A nanobody against a phage gp6-like head-tail connector protein

The target was a phage gp6-like head-tail connector protein from a bacterial source, possibly a single domain of it.

Target sequence: MWPTLSDCKAQCNIDDDNSFDDGVLVTYLFAAKNHIAVTLNRKIVDKTSDIINENDLALDTGAGDSLRLALLLIVGHWYLNRESTSTLTVKEVPMSFNALLQPYRVY

Starting nanobody: QVQLVESGGGLVQAGDSLRLSCAASGRTSDIAAVAWFRQAPGKEREFVAAIRWYKGNTYYADSVRGRFTISKDNAKNTVNLRMNSLKSEDTAIYYCAATGDFFLSWDGDPSEYDYWGQGTQVTVSS

Predicted structure:
Amino acid sequence: MWPTLSDCKAQCNIDDDNSFDDGVLVTYLFAAKNHIAVTLNRKIVDKTSDIINENDLALDTGAGDSLRLALLLIVGHWYLNRESTSTLTVKEVPMSFNALLQPYRVY
Amino acid sequence: QVQLVESGGGLVQAGDSLRLSCAASGRTSDIAAVAWFRQAPGKEREFVAAIRWYKGNTYYADSVRGRFTISKDNAKNTVNLRMNSLKSEDTAIYYCAATGDFFLSWDGDPSEYDYWGQGTQVTVSS
């Protein structure tokens, strides 16, 4: 399973009962998942049993830990930079994000 | 850590309307979507309707589309199921369920839901 909103709030040091930024975090969560899938050039499914095509990647494998961490890193990055910088900062990703995804990328 | 409590069940006549409510409490940040399931005697639990907690998109089983409406009251953290044109086939225990998975496929699989209410009985007499 992909990270929950609670996981994203923990990543950003936001208390669970603070709902002020929930809408923004949900937007980032969806954008991060899409960004990872495009970066890998693969469809990502929750379970190995959900694989339809040979190139599909399941989150219930060892790859899932790397993908979940990559999602949290990019959500945290976008959240940290949401107000103090231009949209150009939103396009910048941490080097660790790319390193986590590189082994699973399909060219 | 999410609690779900259903209410609004009862005995009604065919053709009547009924409104079920599901009150959510606890760590509501763990909720990505809420669904209604139902289980008639001797049958498997079946999907009825779902709503995305934050985005508001709705999904319906074919058997209830056009008759049932799912909605969310953000002020009360409640999800409502308005059931119109009720039929005897709608008689069941109705369960509220919640999942933290924002990317759940809407195939109606109960095993994808982490939190469950106690259920409320709906009985439709002819």

The site combined a largely hydrophobic helical surface (Leu5, Val26, Leu29, Phe30) with polar helical residues, including Ser6, Asp7, Lys9, Asp22, Thr27 and Lys33. Loops contributed Trp2, Thr4, Asp16 and Asp46. All structures and binding effects described here were computed rather than measured.

Residues are numbered sequentially along each chain, without an antibody numbering scheme. Every substitution was in the nanobody, and each mutant was compared with the parent sequence, the best design up to that point.

Phenylalanine 103 to tyrosine, in CDR3, was strongly disfavored by the calculation. The original ring lay against target Trp2, Leu29, Phe30 and Lys33, whereas the mutant could not be placed reliably. Burying a hydroxyl in these mostly nonpolar surroundings was probably costly.

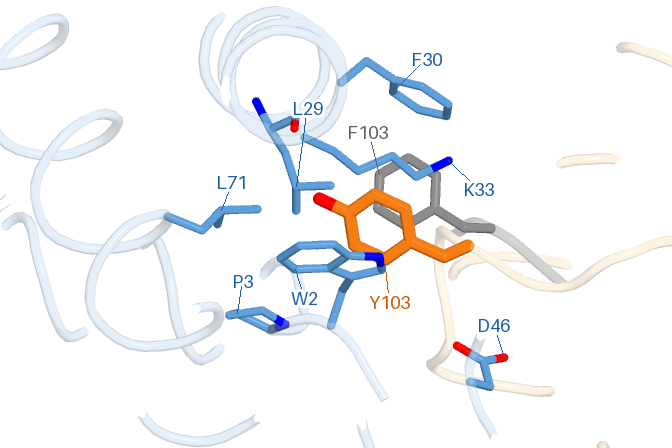
Phenylalanine 103 to tyrosine, overlaid on the parent pose near target Trp2, Leu29, Phe30 and Lys33, with the old side chain gray, the new orange and target residues blue. Each close-up shows one of several predicted models, with close polar atoms joined by dashes; the description keeps to bonds found in a majority of the models.

Lysine 55 to asparagine in CDR2, with phenylalanine 102 to proline in CDR3, ranked far worse and gave no dependable binding geometry. Lys55 had rested on target Phe30, and Phe102 had covered target Thr4, Leu5, Val26, Leu29 and Phe30. Proline would cover less and constrain the loop, although either substitution could have been responsible.

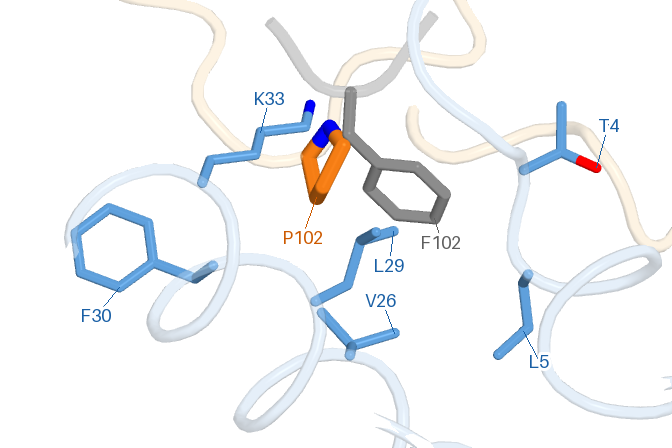
Phenylalanine 102 to proline near target Leu5, Val26, Leu29 and Phe30.

Aspartate 101 to glutamate, in CDR3, was predicted to impair binding severely, leaving the complex uncertain. Asp101 had contacted target Met1, close to the like charge of target Asp46. Glutamate kept that charge on a longer arm, perhaps worsening the repulsion.

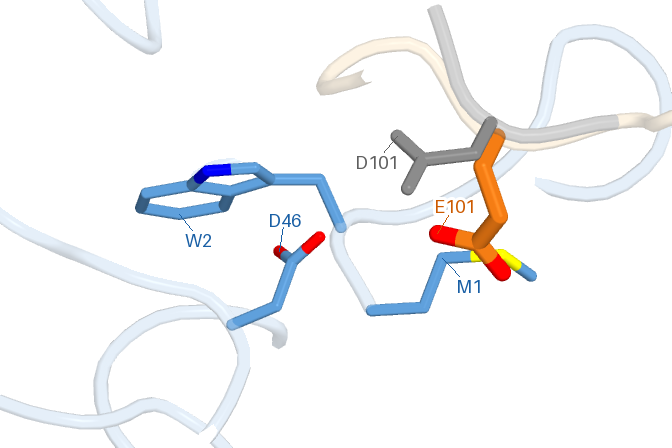
Aspartate 101 to glutamate, overlaid on the parent pose near target Met1 and Asp46.

Glycine 100 to lysine, in CDR3, was expected to enhance affinity and was carried forward. Glycine had grazed target Met1 and Thr4, and lysine only brushed Thr4, so direct contacts did not explain the gain. A positive charge may have suited a site with several aspartates.

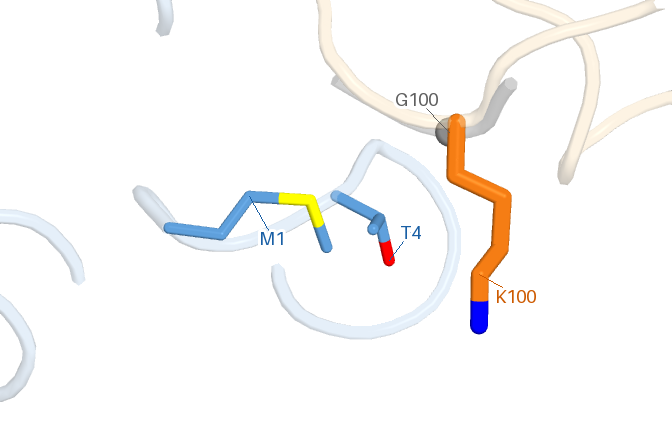
Glycine 100 to lysine beside target Met1 and Thr4.

Serine 29 to glycine in CDR1, with arginine 52 to tyrosine in CDR2, ranked worse. Ser29 had contacted target Leu5 and hydrogen-bonded to target Lys9, whereas glycine merely skimmed target Leu5 and Asp22. Nanobody Asp30 also lost its hydrogen bond to target Ser6. Tyr52 met target Phe30 more fully than arginine had, but the polar losses may have outweighed this.

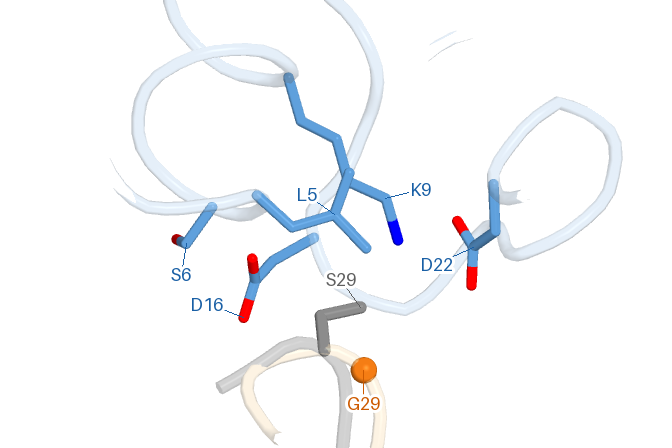
Serine 29 to glycine near target Leu5, Lys9 and Asp22.

Phenylalanine 103 to tyrosine, now alongside Lys100, was again expected to reduce affinity sharply. No reliable arrangement replaced the contacts with target Trp2, Leu29, Phe30 and Lys33.

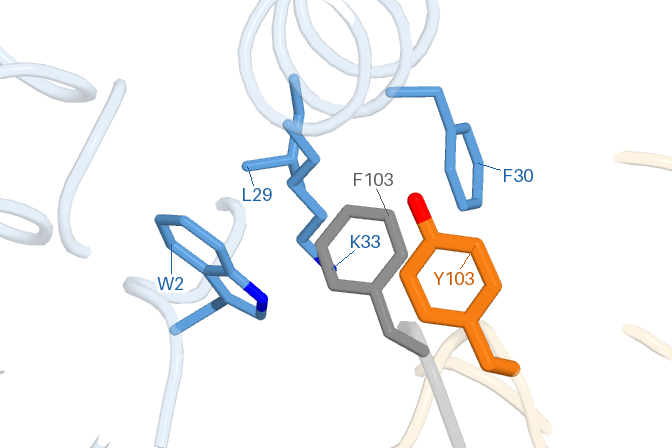
Phenylalanine 103 to tyrosine among target Trp2, Leu29, Phe30 and Lys33.

The calculation strongly disfavored lysine 55 to valine combined with lysine 100 to tryptophan. The lysines had touched target Phe30 and, lightly, Thr4, respectively, and the mutant's position was unresolved. Lost positive charge or tryptophan's bulk might have contributed.

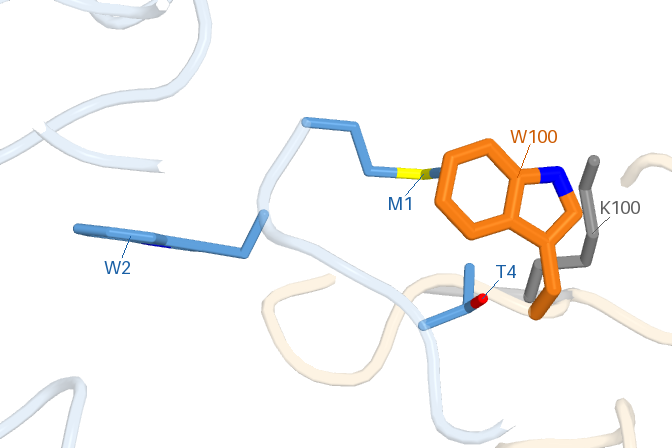
Lysine 100 to tryptophan, overlaid on the parent pose near target Met1, Trp2 and Thr4.

Tyrosine 54 to aspartate, in CDR2, ranked far worse, with no trustworthy model of the complex. Tyrosine had lain against target Leu5, Asp22 and Val26 and hydrogen-bonded to Asp22. A carboxylate would probably repel Asp22 and suit the nonpolar neighbors poorly.

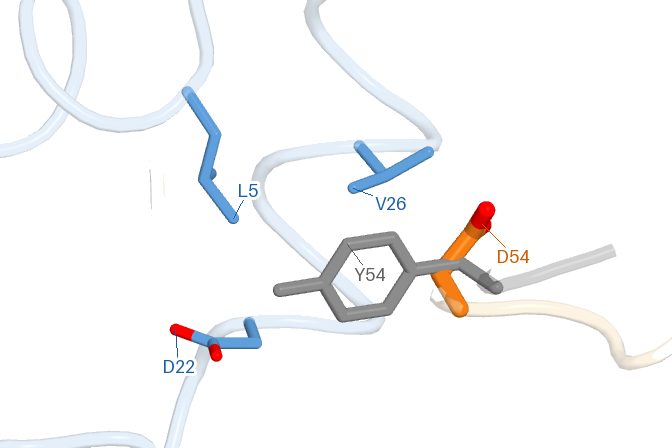
Tyrosine 54 to aspartate near target Leu5, Asp22 and Val26.

Lysine 100 to aspartate was predicted to impair binding. Aspartate made fuller contact with target Thr4 than lysine had, which suggested that charge mattered more here than closeness of fit.

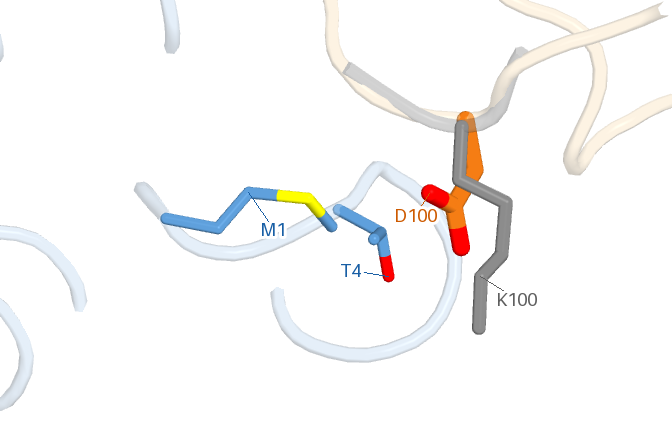
Lysine 100 to aspartate beside target Met1 and Thr4.

Aspartate 101 to asparagine was favored by the calculation and joined Lys100 in the parent sequence. The neutral amide hydrogen-bonded to target Asp46, plausibly turning a repulsion into an attraction. In CDR1, Ser29 gained contact and a backbone hydrogen bond with target Ser6, while Asp30 switched its hydrogen bond from target Ser6 to Thr4. Nanobody Tyr54 lost its bond to target Asp22, and Phe102 its contact with target Val26.

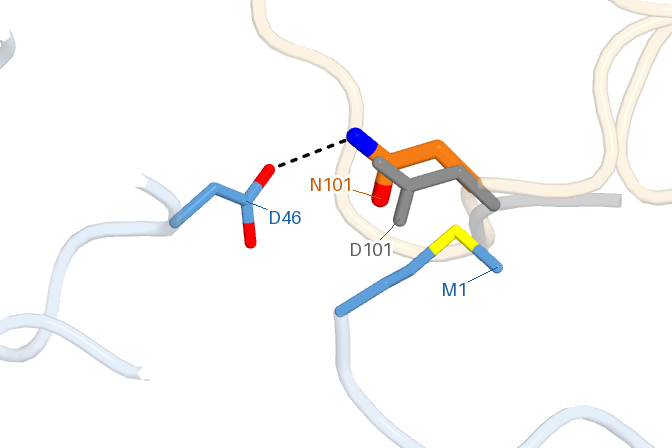
Aspartate 101 to asparagine near target Met1 and Asp46.

Lysine 55 to glycine, with lysine 100 to aspartate, was expected to reduce affinity greatly and yielded no credible placement. In the parent, Lys55 contacted target Phe30, and Lys100 now lay against target Met1 and Thr4. Asp100 had already ranked worse alone, and removing the other lysine may have compounded the effect.

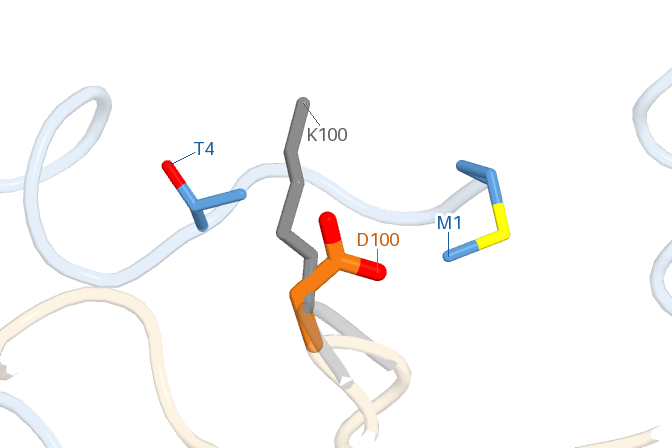
Lysine 100 to aspartate shown with target Met1 and Thr4.

Aspartate 30 to threonine, in CDR1, ranked far worse, and its binding mode was undetermined. Aspartate had hydrogen-bonded to target Thr4, a role that the shorter, branched threonine may have been unable to fill.

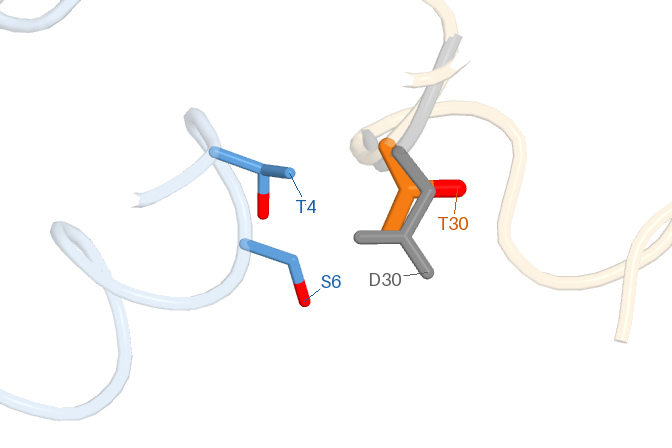
Aspartate 30 to threonine, overlaid on the parent pose near target Thr4 and Ser6.

Serine 29 to leucine was predicted to impair binding greatly. Leucine touched target Leu5, Ser6, Lys9 and Asp16 but lost serine's hydrogen bonds to Lys9 and to the backbones of Ser6 and Asp16. Nanobody Phe102 regained target Val26, while Lys100 lost target Thr4. Nonpolar contact apparently could not replace the hydrogen bonds.

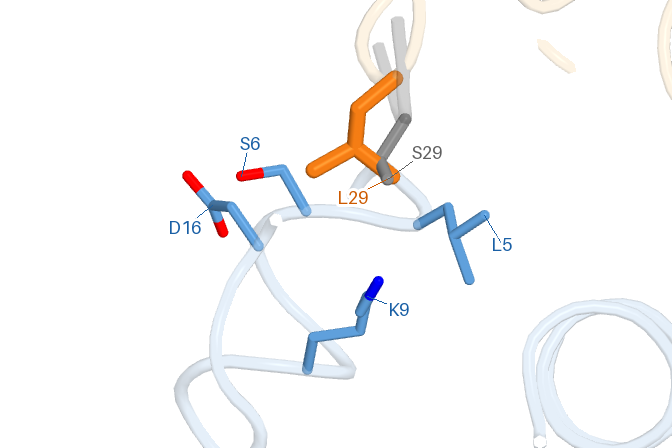
Serine 29 to leucine among target Leu5, Ser6, Lys9 and Asp16.

Tyrosine 54 to methionine, with asparagine 101 to glycine, was heavily disfavored by the calculation. The pair removed a ring lying against target Leu5, Asp22 and Val26 and an amide bonded to target Asp46. The resulting model was too uncertain to suggest which mattered more.

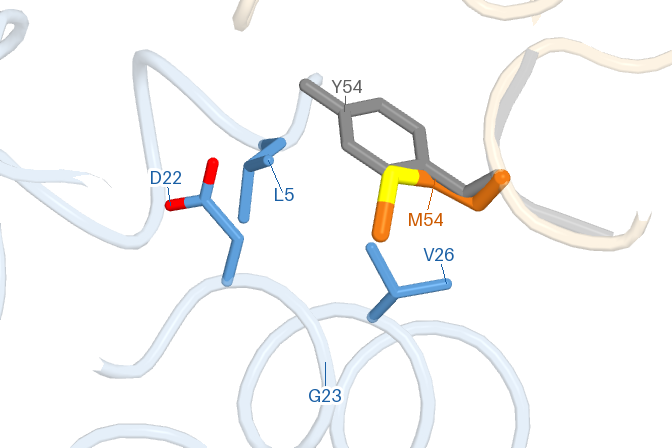
Tyrosine 54 to methionine, overlaid on the parent pose near target Leu5, Asp22 and Val26.

Lysine 55 to isoleucine ranked worse. Lysine had rested on target Phe30, which isoleucine only grazed, suggesting that reach or charge counted for more than hydrophobicity.

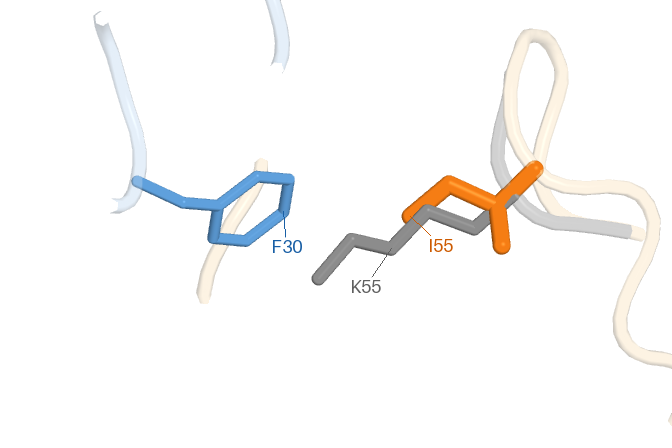
Lysine 55 to isoleucine beside target Phe30.

Aspartate 30 to glycine, with lysine 100 to arginine, was expected to reduce affinity substantially. Gly30 had no lasting contact to replace the bond to target Thr4, and Arg100 kept Thr4 but not Met1. Nanobody Ser29 lost its contacts with target Leu5 and Ser6, including the backbone bond to Ser6, although Tyr54 regained its bond to target Asp22 and Phe102 its contact with target Val26. A loosened CDR1 was a plausible cause, but neither substitution was tested alone.

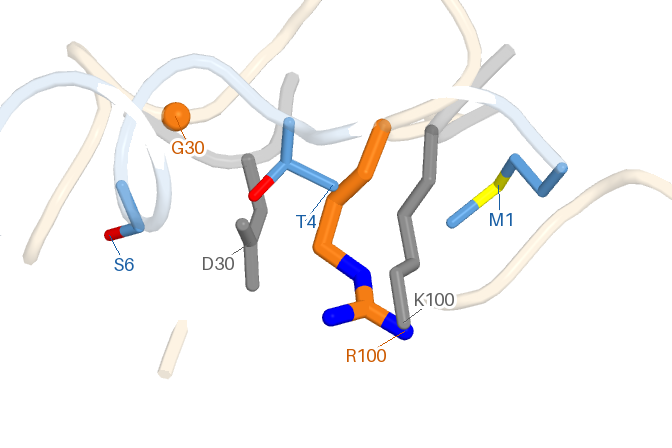
Aspartate 30 to glycine and lysine 100 to arginine near target Met1, Thr4 and Ser6.

Phenylalanine 103 to tyrosine, in the parent carrying Lys100 and Asn101, once more ranked far worse and could not be positioned with confidence. The recurrence suggested that the patch formed by target Trp2, Leu29, Phe30 and Lys33 did not tolerate the hydroxyl.

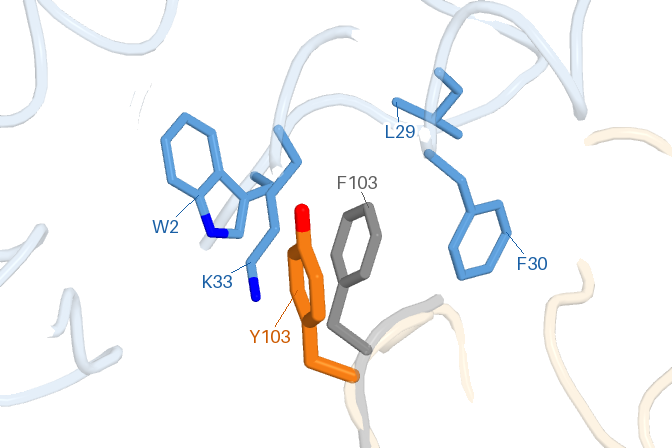
Phenylalanine 103 to tyrosine, overlaid on the parent pose near target Trp2, Leu29, Phe30 and Lys33.

Tyrosine 54 to valine, with glutamate 112 to aspartate in CDR3, was predicted to improve binding, and both were kept. Valine retained contact with target Asp22 and Val26 but not Leu5, while position 112 had no persistent contact before or after. Nanobody Ser29 gained packing against target Lys9 and a backbone hydrogen bond to target Asp16, and Asp30 gained a backbone bond to target Ser6. Lys55 left target Phe30, and Asn101 lost its bond to target Asp46. The smaller valine may have let CDR1 settle closer, although neither substitution could be credited alone.

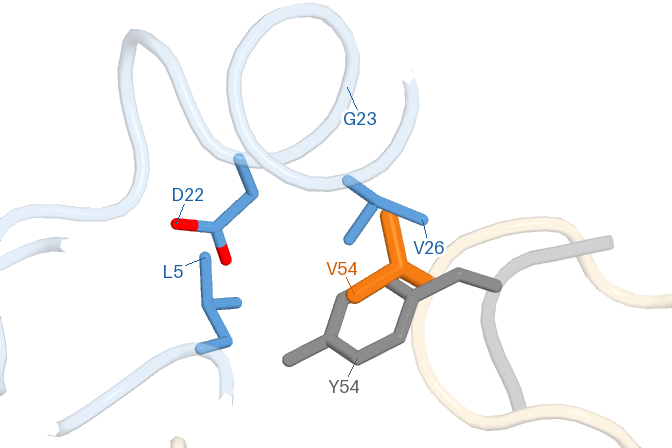
Tyrosine 54 to valine near target Leu5, Asp22 and Val26.

Serine 105 to aspartate, in CDR3, left predicted binding essentially unchanged and was not kept. Neither side chain engaged the target consistently.

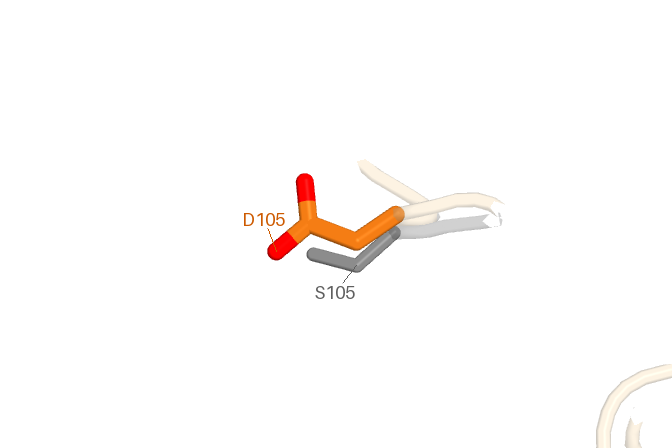
Serine 105 to aspartate, with no target residue near enough to be drawn.

The best design carried Val54, Lys100, Asn101 and Asp112. It ranked far better than the starting nanobody, and its interface was predicted with confidence.

Final nanobody: QVQLVESGGGLVQAGDSLRLSCAASGRTSDIAAVAWFRQAPGKEREFVAAIRWVKGNTYYADSVRGRFTISKDNAKNTVNLRMNSLKSEDTAIYYCAATKNFFLSWDGDPSDYDYWGQGTQVTVSS

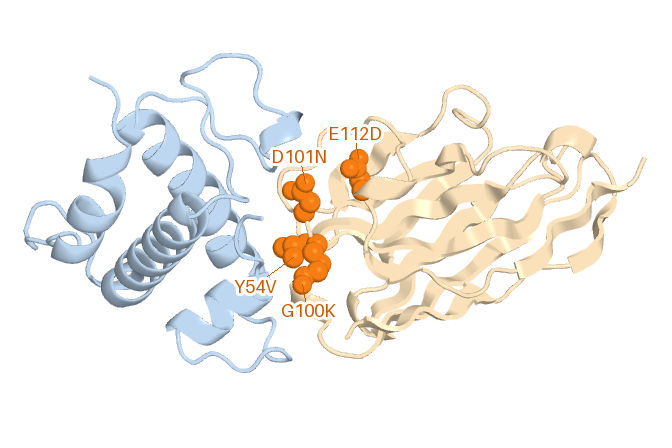
The final complex, with the target pale blue, the nanobody pale orange and the substituted side chains as orange spheres.

The predictions favored a hydrophobic core with a polar rim. Nanobody Phe102 and Phe103 formed the core, together covering target Trp2, Thr4, Leu5, Leu29, Phe30 and Lys33. In CDR1, they favored a small hydrogen-bonding serine at 29, facing target Ser6, Lys9 and Asp16, and aspartate at 30, bonded to target Thr4 and Ser6 despite the nearby charge of Asp7. Nanobody Arg27, never varied, formed a salt bridge with target Asp7.

In CDR2, compact, nonpolar Val54 was accommodated against target Asp22 and Val26, and the long Lys55 ended hydrogen-bonded to target Thr27. In CDR3, the calculation preferred lysine at 100 and neutral asparagine at 101, the latter perhaps mainly for removing a negative charge, since its bond to target Asp46 did not persist. It argued against acidic side chains at nanobody positions 54, 100 and 101, tyrosine at 103, leucine at 29, threonine at 30 and isoleucine at 55.